# Questions and Answers on an Antibody Against a PRC-Barrel Protein

The target is a PRC-barrel domain-containing protein from Janibacter.

Target sequence: MPDPLATARRYLGRPVRTRRGVLLGRVSDVLSDAESRDPQWLVVRLRGVVPRHRPLPLQLVLEEEHALVAPISADVLRSAPVATVATDLRSSQEMSWRRYWSLAW

Starting binder, an antibody Fv with heavy chain H: and light chain L:, each numbered sequentially: VH: QVQLVQSGAEVRKPGASVTVSCKTSGYTFTDYLIVWVRQAPGQGLEWMGVINPSNGVTYFAQKFKGRVTLTRDTSTSTVFMELSSLRSDDTAIYYCARVDIPESGGYYIFIIDFWGQGTLVTVSS VL: DIVMTQSPLSLPVTPGEAASISCRSSQSLLSSNFVYSFDWYLQKPGQSPQLLIYLASTRYTGVPHRFSGSGSGTEFTLKISRVEAEDVGVYYCMQRWDGVTFGQGTKVEIK

Predicted starting complex, target first:
Amino acid sequence: MPDPLATARRYLGRPVRTRRGVLLGRVSDVLSDAESRDPQWLVVRLRGVVPRHRPLPLQLVLEEEHALVAPISADVLRSAPVATVATDLRSSQEMSWRRYWSLAW
Amino acid sequence: QVQLVQSGAEVRKPGASVTVSCKTSGYTFTDYLIVWVRQAPGQGLEWMGVINPSNGVTYFAQKFKGRVTLTRDTSTSTVFMELSSLRSDDTAIYYCARVDIPESGGYYIFIIDFWGQGTLVTVSS
Amino acid sequence: DIVMTQSPLSLPVTPGEAASISCRSSQSLLSSNFVYSFDWYLQKPGQSPQLLIYLASTRYTGVPHRFSGSGSGTEFTLKISRVEAEDVGVYYCMQRWDGVTFGQGTKVEIK
């Protein structure tokens, strides 16, 4: 049974970088499965003047001591669907995110 | 030399649970995903689920949701698969396998590149 | 679920012969970037599966060049230009576009 507060402290505010160390942004939210409460998505606030928020699947995120690492380019994350839906992942919205990220799982 | 070494064969009665371990070596444990795949006697391969050892996040095939649990111990570089409420048709060889996510020009590419030796689980009355 | 259908299911060959294995998916595996979420595996007798081809046509490290793969949306082919004795085993196709499913396998054996 995941502890929601521990999960939030683990990810919120953390920098997200490419494998080569390029800063993509910082975690602004964590979205969890409604049934299991297992965390499934990070919402990343991209670098830049205008706040932009993008979903990043946790299944693909590697945790390192100083950063979260995503094996993607900044352009891929910038082009992802907008992540402004606050709490419940509806199946159609999550499906579109999964299609963008080519998630098999 | 990448290795995934699994625990030994198990025999269980219907309704019991079983845990299979998968100890990894030769690479950085938390940099790669681990999937579980089974193969019933004389049958093909069936995917069960995946764990990210870096953060413990899991995703399961719908068929196995509620019966399979994946966990890891980063201090021993080991993944554990528990299958509960066993039935006779759960008799199979269970494999763990490593998933690489190489840098791609715009997509995640999941490459299942190294496999454990397999663990026979037999469920019989 | 995406169904993967292989043919043939059994393929006896003489060493030095070419071999061809087909796999059909129940829906397209092609992304907008013309990348296929489709791979080929070989399981030799008594061994675990091993990766041969990923992304339909890219040979995995150390895989001999006699193995080649191709595909077009829902139809995929693995070719072995000259079968060697070490190539015997069961060949599986796999999709990872929506969930993961494997074909039934093609058993290649020496006659």

Every structure and every verdict on binding here comes from computed prediction; nothing has been measured.

## 1. H:Tyr107Val

Q: Does H:Tyr107Val, in CDR-H3, strengthen how the binder holds onto the target?

A: No, predicted binding stays roughly where it was, and the starting design remains the reference. H:Tyr107 has no steady contact with the target, and neither does the valine. Elsewhere, the side chain of H:Asn55 gains a hydrogen bond to the backbone of the target's Val61. Trading an aromatic ring for a small hydrophobic group probably matters little where neither side chain engages the target.

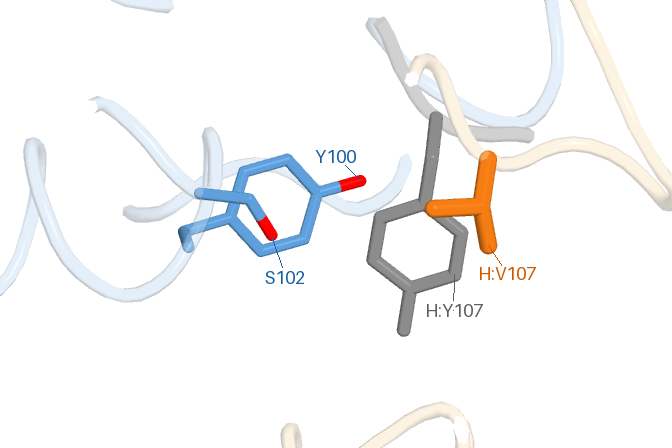
Close-up of H:Tyr107Val near the target's Tyr100 and Ser102, with the old side chain in gray, the new one in orange and the target's residues in blue. Here and below, any dashes link polar atoms that lie close in one sampled model; a bond that most other predictions lack is treated as absent in the text.

## 2. H:Tyr108Trp

Q: Identify the impact of H:Tyr108Trp, the neighboring position in CDR-H3, on the binding strength of this binder.

A: Predicted binding strength is essentially unaffected, and the reference stays the same. H:Tyr108 lies against the target's Leu60, Pro71, Ile72 and Trp101. The tryptophan keeps all of these but Pro71, adds Val76 and Ser102, and makes a side-chain hydrogen bond to the backbone of Trp101. One large aromatic replaces another, so the likely reading is that this greasy patch accepts either.

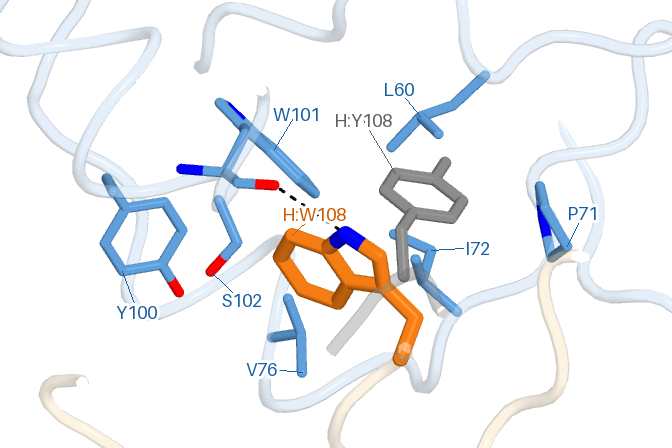
Close-up of H:Tyr108Trp among the target's Leu60, Pro71, Ile72, Val76, Tyr100, Trp101 and Ser102.

## 3. H:Tyr59Gln

Q: Is H:Tyr59Gln, in CDR-H2, a gain-of-affinity substitution?

A: No, it is predicted to reduce affinity by a large margin, and the reference is kept. H:Tyr59 rests on the target's Trp105, a big aromatic residue that many binder side chains share. With glutamine, the model no longer settles on a reliable docked arrangement, so there are no new contacts to read. Losing an aromatic partner for Trp105 may be part of the cost.

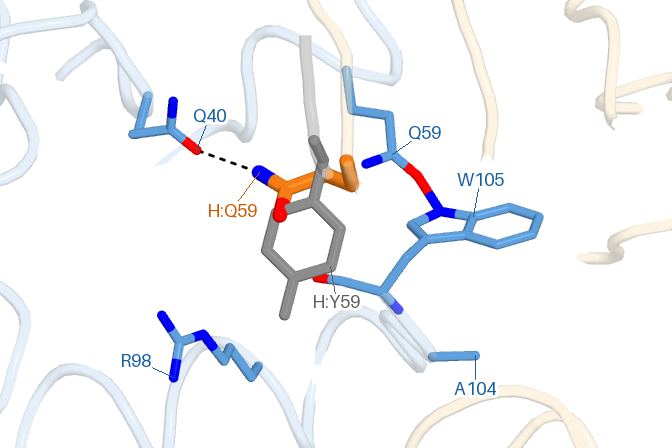
Close-up of H:Tyr59Gln near the target's Gln40, Gln59, Arg98, Ala104 and Trp105.

## 4. L:Asp98Ser

Q: Does L:Asp98Ser, in CDR-L3, strengthen how the binder holds onto the target?

A: Yes, it is predicted to strengthen binding, and the mutation is carried forward into a new reference. The result is surprising on its face: L:Asp98 forms a salt bridge with the target's Arg99, while the serine only grazes Ala104. Two side-chain hydrogen bonds appear elsewhere, from H:Asn55 to the backbone of Val61 and from H:Tyr108 to the backbone of Trp101. The contacts do not clearly explain why these changes outweigh a lost salt bridge.

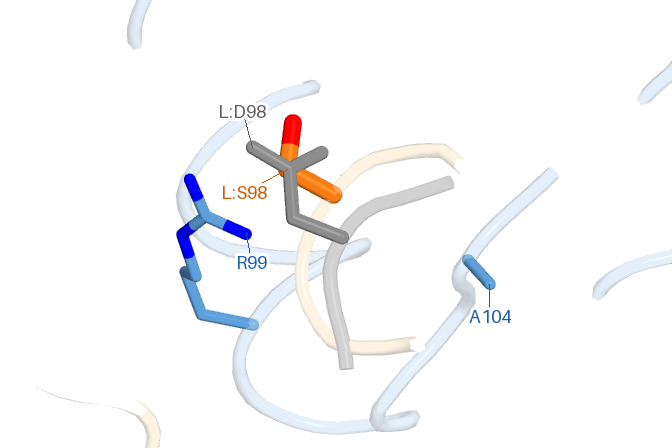
Close-up of L:Asp98Ser near the target's Arg99 and Ala104.

## 5. H:Asp31Leu, H:Asn55Tyr and L:Ser31Thr

Q: Identify the impact of H:Asp31Leu (CDR-H1), H:Asn55Tyr (CDR-H2) and L:Ser31Thr (CDR-L1), made together, on the binding strength of this binder.

A: Predicted binding strength is about the same, so none of the three is kept. H:Asp31 has only slight contact with the target, whereas the leucine packs against Leu62, Glu64 and Val69. H:Asn55 gives up its side-chain hydrogen bonds to the backbone of Leu58 and Val61; the tyrosine instead covers Arg10, Tyr11 and Glu63. L:Thr31 gains packing on Ser102. Meanwhile H:Leu33 and H:Val35 lose their packing on Trp105. Gains and losses may cancel, but the trial cannot assign a share to any one mutation.

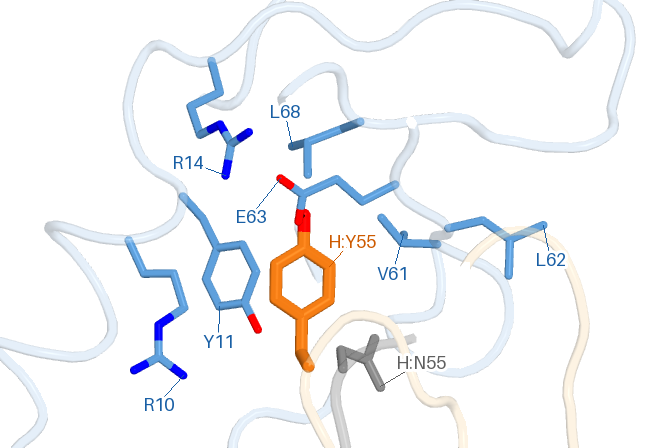
Close-up of H:Asn55Tyr near the target's Arg10, Tyr11, Arg14, Val61, Leu62, Glu63 and Leu68.

## 6. L:Val100Arg

Q: Is L:Val100Arg, in CDR-L3, a gain-of-affinity substitution?

A: No, it is predicted to reduce affinity sharply, and the reference is unchanged. Both the valine and the arginine pack on the target's Trp105, so the contact survives in name. Around it, H:Ile101 loses its packing on Leu60, and H:Tyr108 loses its hydrogen bond to the backbone of Trp101. A plausible reason is that a long, charged side chain suits this hydrophobic spot poorly.

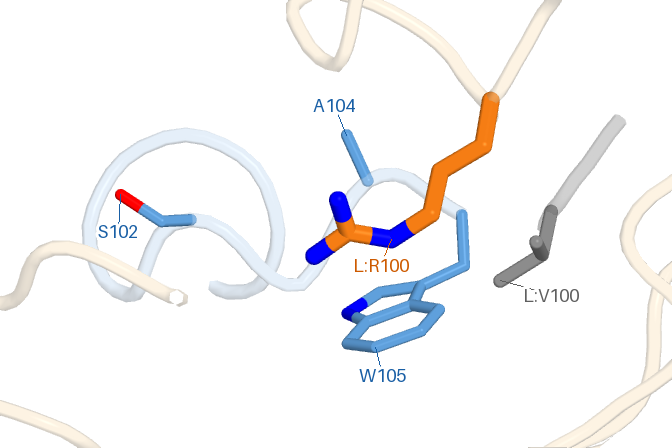
Close-up of L:Val100Arg near the target's Ser102, Ala104 and Trp105.

## 7. H:Asn55Tyr

Q: Does H:Asn55Tyr, now on its own, strengthen how the binder holds onto the target?

A: No, binding is predicted to get far weaker, and asparagine stays in the reference. The side chain of H:Asn55 hydrogen-bonds to the backbone of the target's Leu58 and Val61, and the residue also packs on Glu63. With tyrosine alone, no dependable docked arrangement emerges. The bulkier ring cannot replace asparagine's compact polar group in kind, which may be why it fails here. Alongside the two other mutations of trial 5 the same tyrosine was tolerated, so its effect seems to depend on its surroundings.

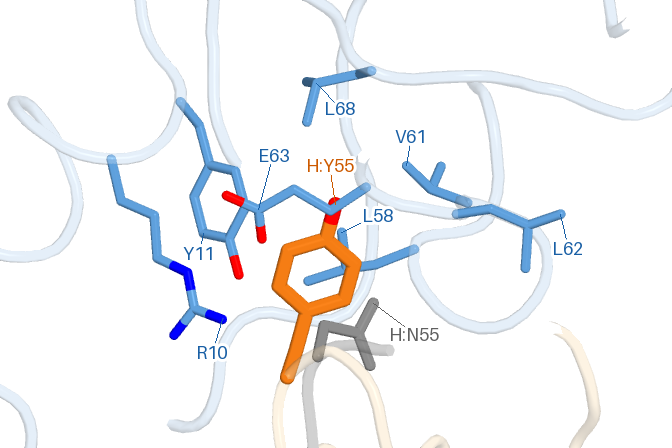
Close-up of H:Asn55Tyr near the target's Arg10, Tyr11, Leu58, Val61, Leu62, Glu63 and Leu68.

## 8. H:Leu33Tyr

Q: Identify the impact of H:Leu33Tyr, in CDR-H1, on the binding strength of this binder.

A: Predicted binding strength decreases greatly, and the reference holds. H:Leu33 packs on the target's Trp105. With tyrosine, the model loses confidence in how the two proteins dock, so the ring's contacts cannot be judged. Tyrosine is larger and carries a polar hydroxyl, and this crowded hydrophobic site may have no room for either.

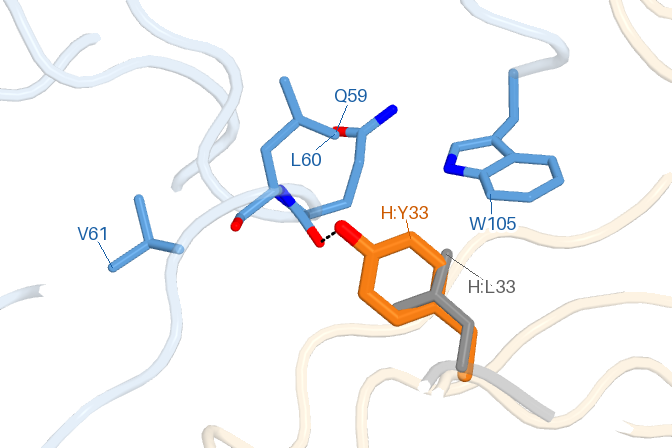
Close-up of H:Leu33Tyr near the target's Gln59, Leu60, Val61 and Trp105.

## 9. H:Val99Gln, H:Glu103Phe and H:Phe110Ala

Q: Is the combination of H:Val99Gln, H:Glu103Phe and H:Phe110Ala, all in CDR-H3, a gain-of-affinity change?

A: No, it is predicted to reduce affinity severely, and none of it is kept. H:Val99 packs on the target's Trp105, H:Phe110 packs on Leu60, Leu103 and Trp105, and the side chain of H:Glu103 hydrogen-bonds to the backbone of Ser73. The triple mutant has no trustworthy docked arrangement. Two mutations strip hydrophobic surface facing Trp105, a likely contributor, but the trial does not separate the three.

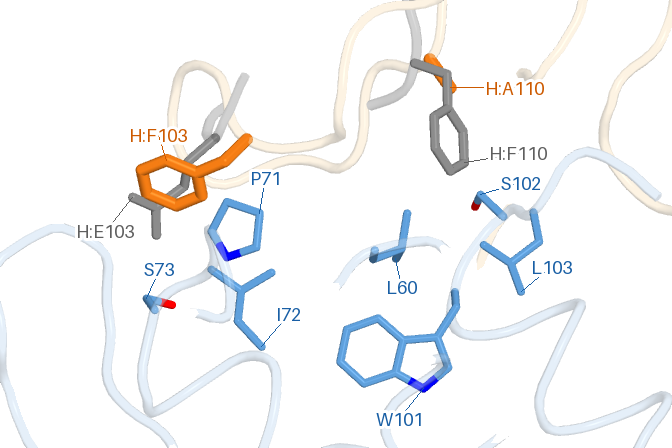
Close-up of H:Glu103Phe and H:Phe110Ala near the target's Leu60, Pro71, Ile72, Ser73, Trp101, Ser102 and Leu103.

## 10. L:Gly99Leu

Q: Does L:Gly99Leu, in CDR-L3, strengthen how the binder holds onto the target?

A: No, binding is predicted to become much weaker, and glycine remains. The backbone-to-backbone hydrogen bond with the target's Ala104 is present both before and after. What disappears is the hydrogen bond from H:Tyr108 to the backbone of Trp101. Leucine adds bulk where glycine has no side chain, so crowding is a reasonable suspicion.

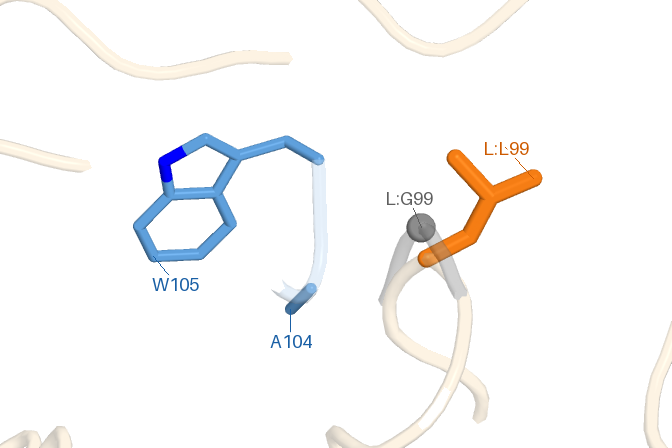
Close-up of L:Gly99Leu near the target's Ala104 and Trp105.

## 11. H:Asp31Arg

Q: Identify the impact of H:Asp31Arg, in CDR-H1, on the binding strength of this binder.

A: Predicted binding strength increases, and the arginine joins L:Asp98Ser in the new reference. H:Asp31 lightly touches the target's Arg19 and Leu62; the arginine lightly touches Leu62 and Glu64. H:Asn55 gains a hydrogen bond to Glu63, while H:Leu33 loses packing on Trp105 and H:Ile101 loses packing on Leu60. Positive charge near the acidic Glu63 and Glu64 is the likeliest benefit, though the direct contacts are slight.

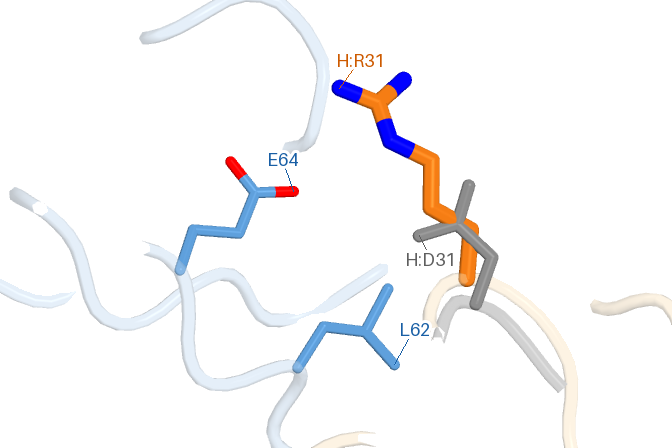
Close-up of H:Asp31Arg near the target's Leu62 and Glu64.

## 12. H:Asn52His, H:Tyr107Ala and H:Phe110Pro

Q: Is the combination of H:Asn52His (CDR-H2) with H:Tyr107Ala and H:Phe110Pro (both CDR-H3) a gain-of-affinity change?

A: No, it is predicted to reduce affinity drastically, and the reference stands. The side chain of H:Asn52 hydrogen-bonds to the backbone of the target's Gln59 and Val61, and H:Phe110 packs on Leu103 and Trp105. H:Tyr107 has only a passing contact with Val76. The mutant yields no reliable docked arrangement. Losing the phenylalanine's aromatic surface may hurt, but the blame cannot be divided among the three.

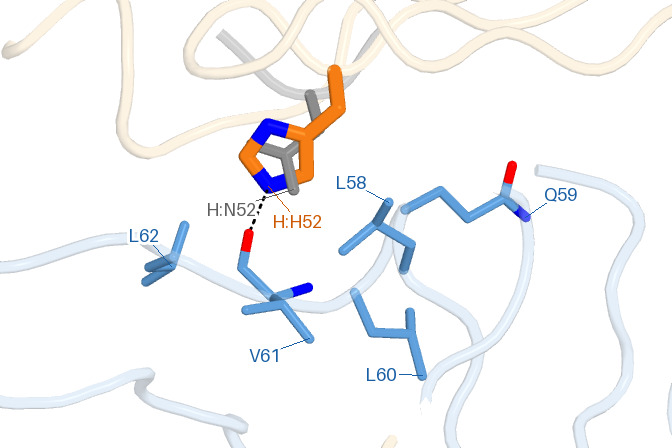
Close-up of H:Asn52His near the target's Leu58, Gln59, Leu60, Val61 and Leu62.

## 13. H:Tyr59Ser

Q: Does H:Tyr59Ser, in CDR-H2, strengthen how the binder holds onto the target?

A: Yes, binding is predicted to be stronger, and the serine is carried forward. H:Tyr59 packs on the target's Arg98 and Trp105. The serine still packs on Trp105 and adds a hydrogen bond to Gln59, even as H:Val35 and H:Trp47 lose their packing on Trp105. So an aromatic is not essential here after all. Serine's small size may help where glutamine failed, although glutamine was tried in an earlier reference.

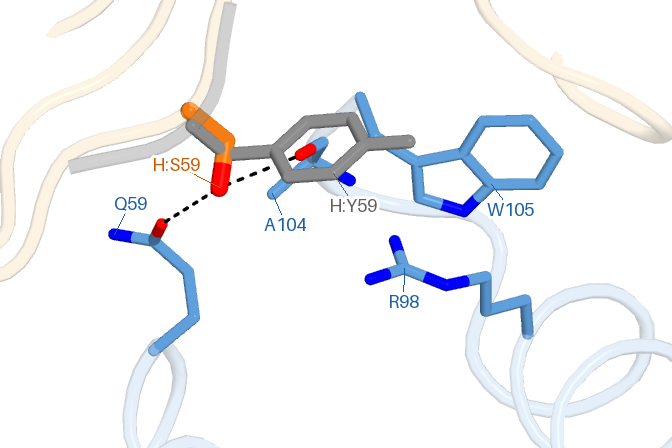
Close-up of H:Tyr59Ser near the target's Gln59, Arg98, Ala104 and Trp105.

## 14. H:Ser54Ala, H:Pro102Glu and H:Glu103Phe

Q: Identify the impact of H:Ser54Ala (CDR-H2), H:Pro102Glu and H:Glu103Phe (both CDR-H3), made together, on the binding strength of this binder.

A: Predicted binding strength increases, and all three enter the reference. The binder also shifts on the target. H:Ser54 loses its side-chain hydrogen bonds to the backbone of Val61 and Glu63, but the alanine packs on Leu62 and Glu63. H:Glu102 only brushes Pro71, where proline had no steady contact. H:Phe103 changes most: glutamate lightly touches Arg20 and Ser73, while phenylalanine packs on Ile72, Val76, Tyr100 and Trp101. That new hydrophobic contact is an attractive explanation, but the three mutations are not tested apart.

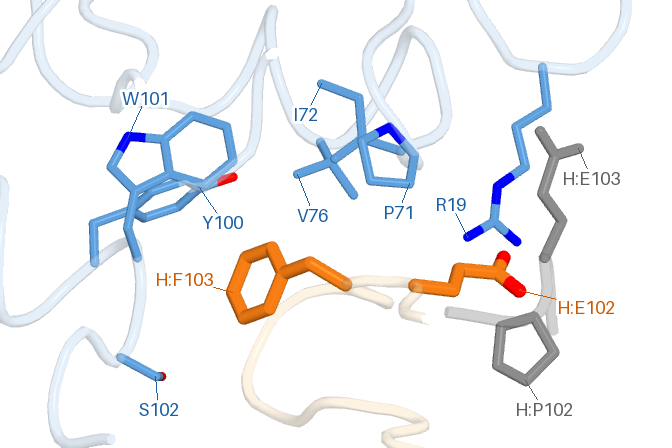
Close-up of H:Glu103Phe and H:Pro102Glu near the target's Arg19, Pro71, Ile72, Val76, Tyr100, Trp101 and Ser102, with the old binder laid onto the new pose.

## 15. H:Gly106Ser

Q: Is H:Gly106Ser, in CDR-H3, a gain-of-affinity substitution?

A: No, predicted affinity is about unchanged, and glycine stays. Both residues just graze the target's Ser102. Nearby, H:Glu102 gains a salt bridge with Arg19 and H:Phe103 gains packing on Ser102, yet the prediction hardly moves. The contacts do not say why these additions bring no benefit.

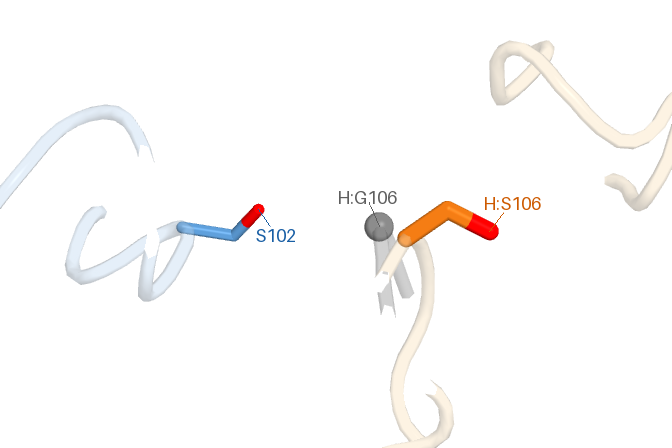
Close-up of H:Gly106Ser near the target's Ser102.

## The best design

The overall best is the reference set in trial 14, predicted to bind far better than the start. It carries L:Asp98Ser, H:Asp31Arg, H:Tyr59Ser, H:Ser54Ala, H:Pro102Glu and H:Glu103Phe.

Final binder sequence: VH: QVQLVQSGAEVRKPGASVTVSCKTSGYTFTRYLIVWVRQAPGQGLEWMGVINPANGVTSFAQKFKGRVTLTRDTSTSTVFMELSSLRSDDTAIYYCARVDIEFSGGYYIFIIDFWGQGTLVTVSS VL: DIVMTQSPLSLPVTPGEAASISCRSSQSLLSSNFVYSFDWYLQKPGQSPQLLIYLASTRYTGVPHRFSGSGSGTEFTLKISRVEAEDVGVYYCMQRWSGVTFGQGTKVEIK

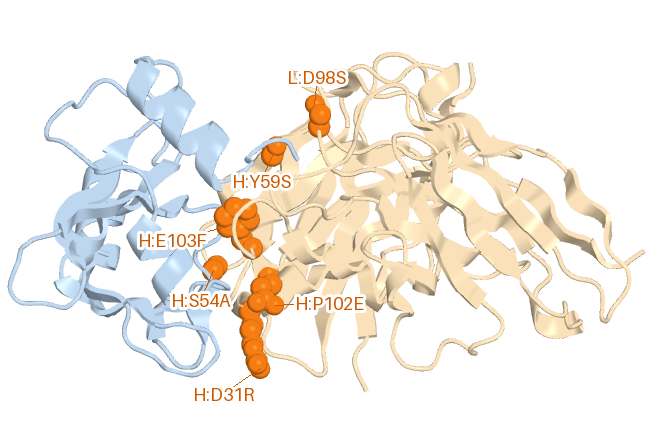
The whole final complex, with the target in pale blue, the binder in pale orange and the side chains that differ from the start as orange spheres.

## What this target wants from a binder

The predictions favor a hydrophobic cradle for the target's Trp105, built from H:Leu33, H:Val50, H:Phe110 and L:Val100. Tyrosine at H:33 and arginine at L:100 each fare badly alone. Replacing H:Phe110 fails twice, but always with companions.

At H:59, small serine is favored and glutamine is not, with the caveat that their backgrounds differ. L:Gly99 is best left without a side chain.

H:Asn52 and H:Asn55 offer compact polar groups to the backbone of the loop around Leu58 to Val61. Tyrosine at H:55 is risky, though tolerated in one combination. Near Glu63 and Glu64, arginine at H:31 is favored over aspartate, and in the final model it forms a salt bridge with Glu64.

The patch of Ile72, Val76, Tyr100 and Trp101 appears to welcome aromatics: H:108 accepts tyrosine or tryptophan, and phenylalanine at H:103 belongs to a winning combination, though also to a losing one. Finally, a visible salt bridge is no guarantee of value, since serine is favored over aspartate at L:98.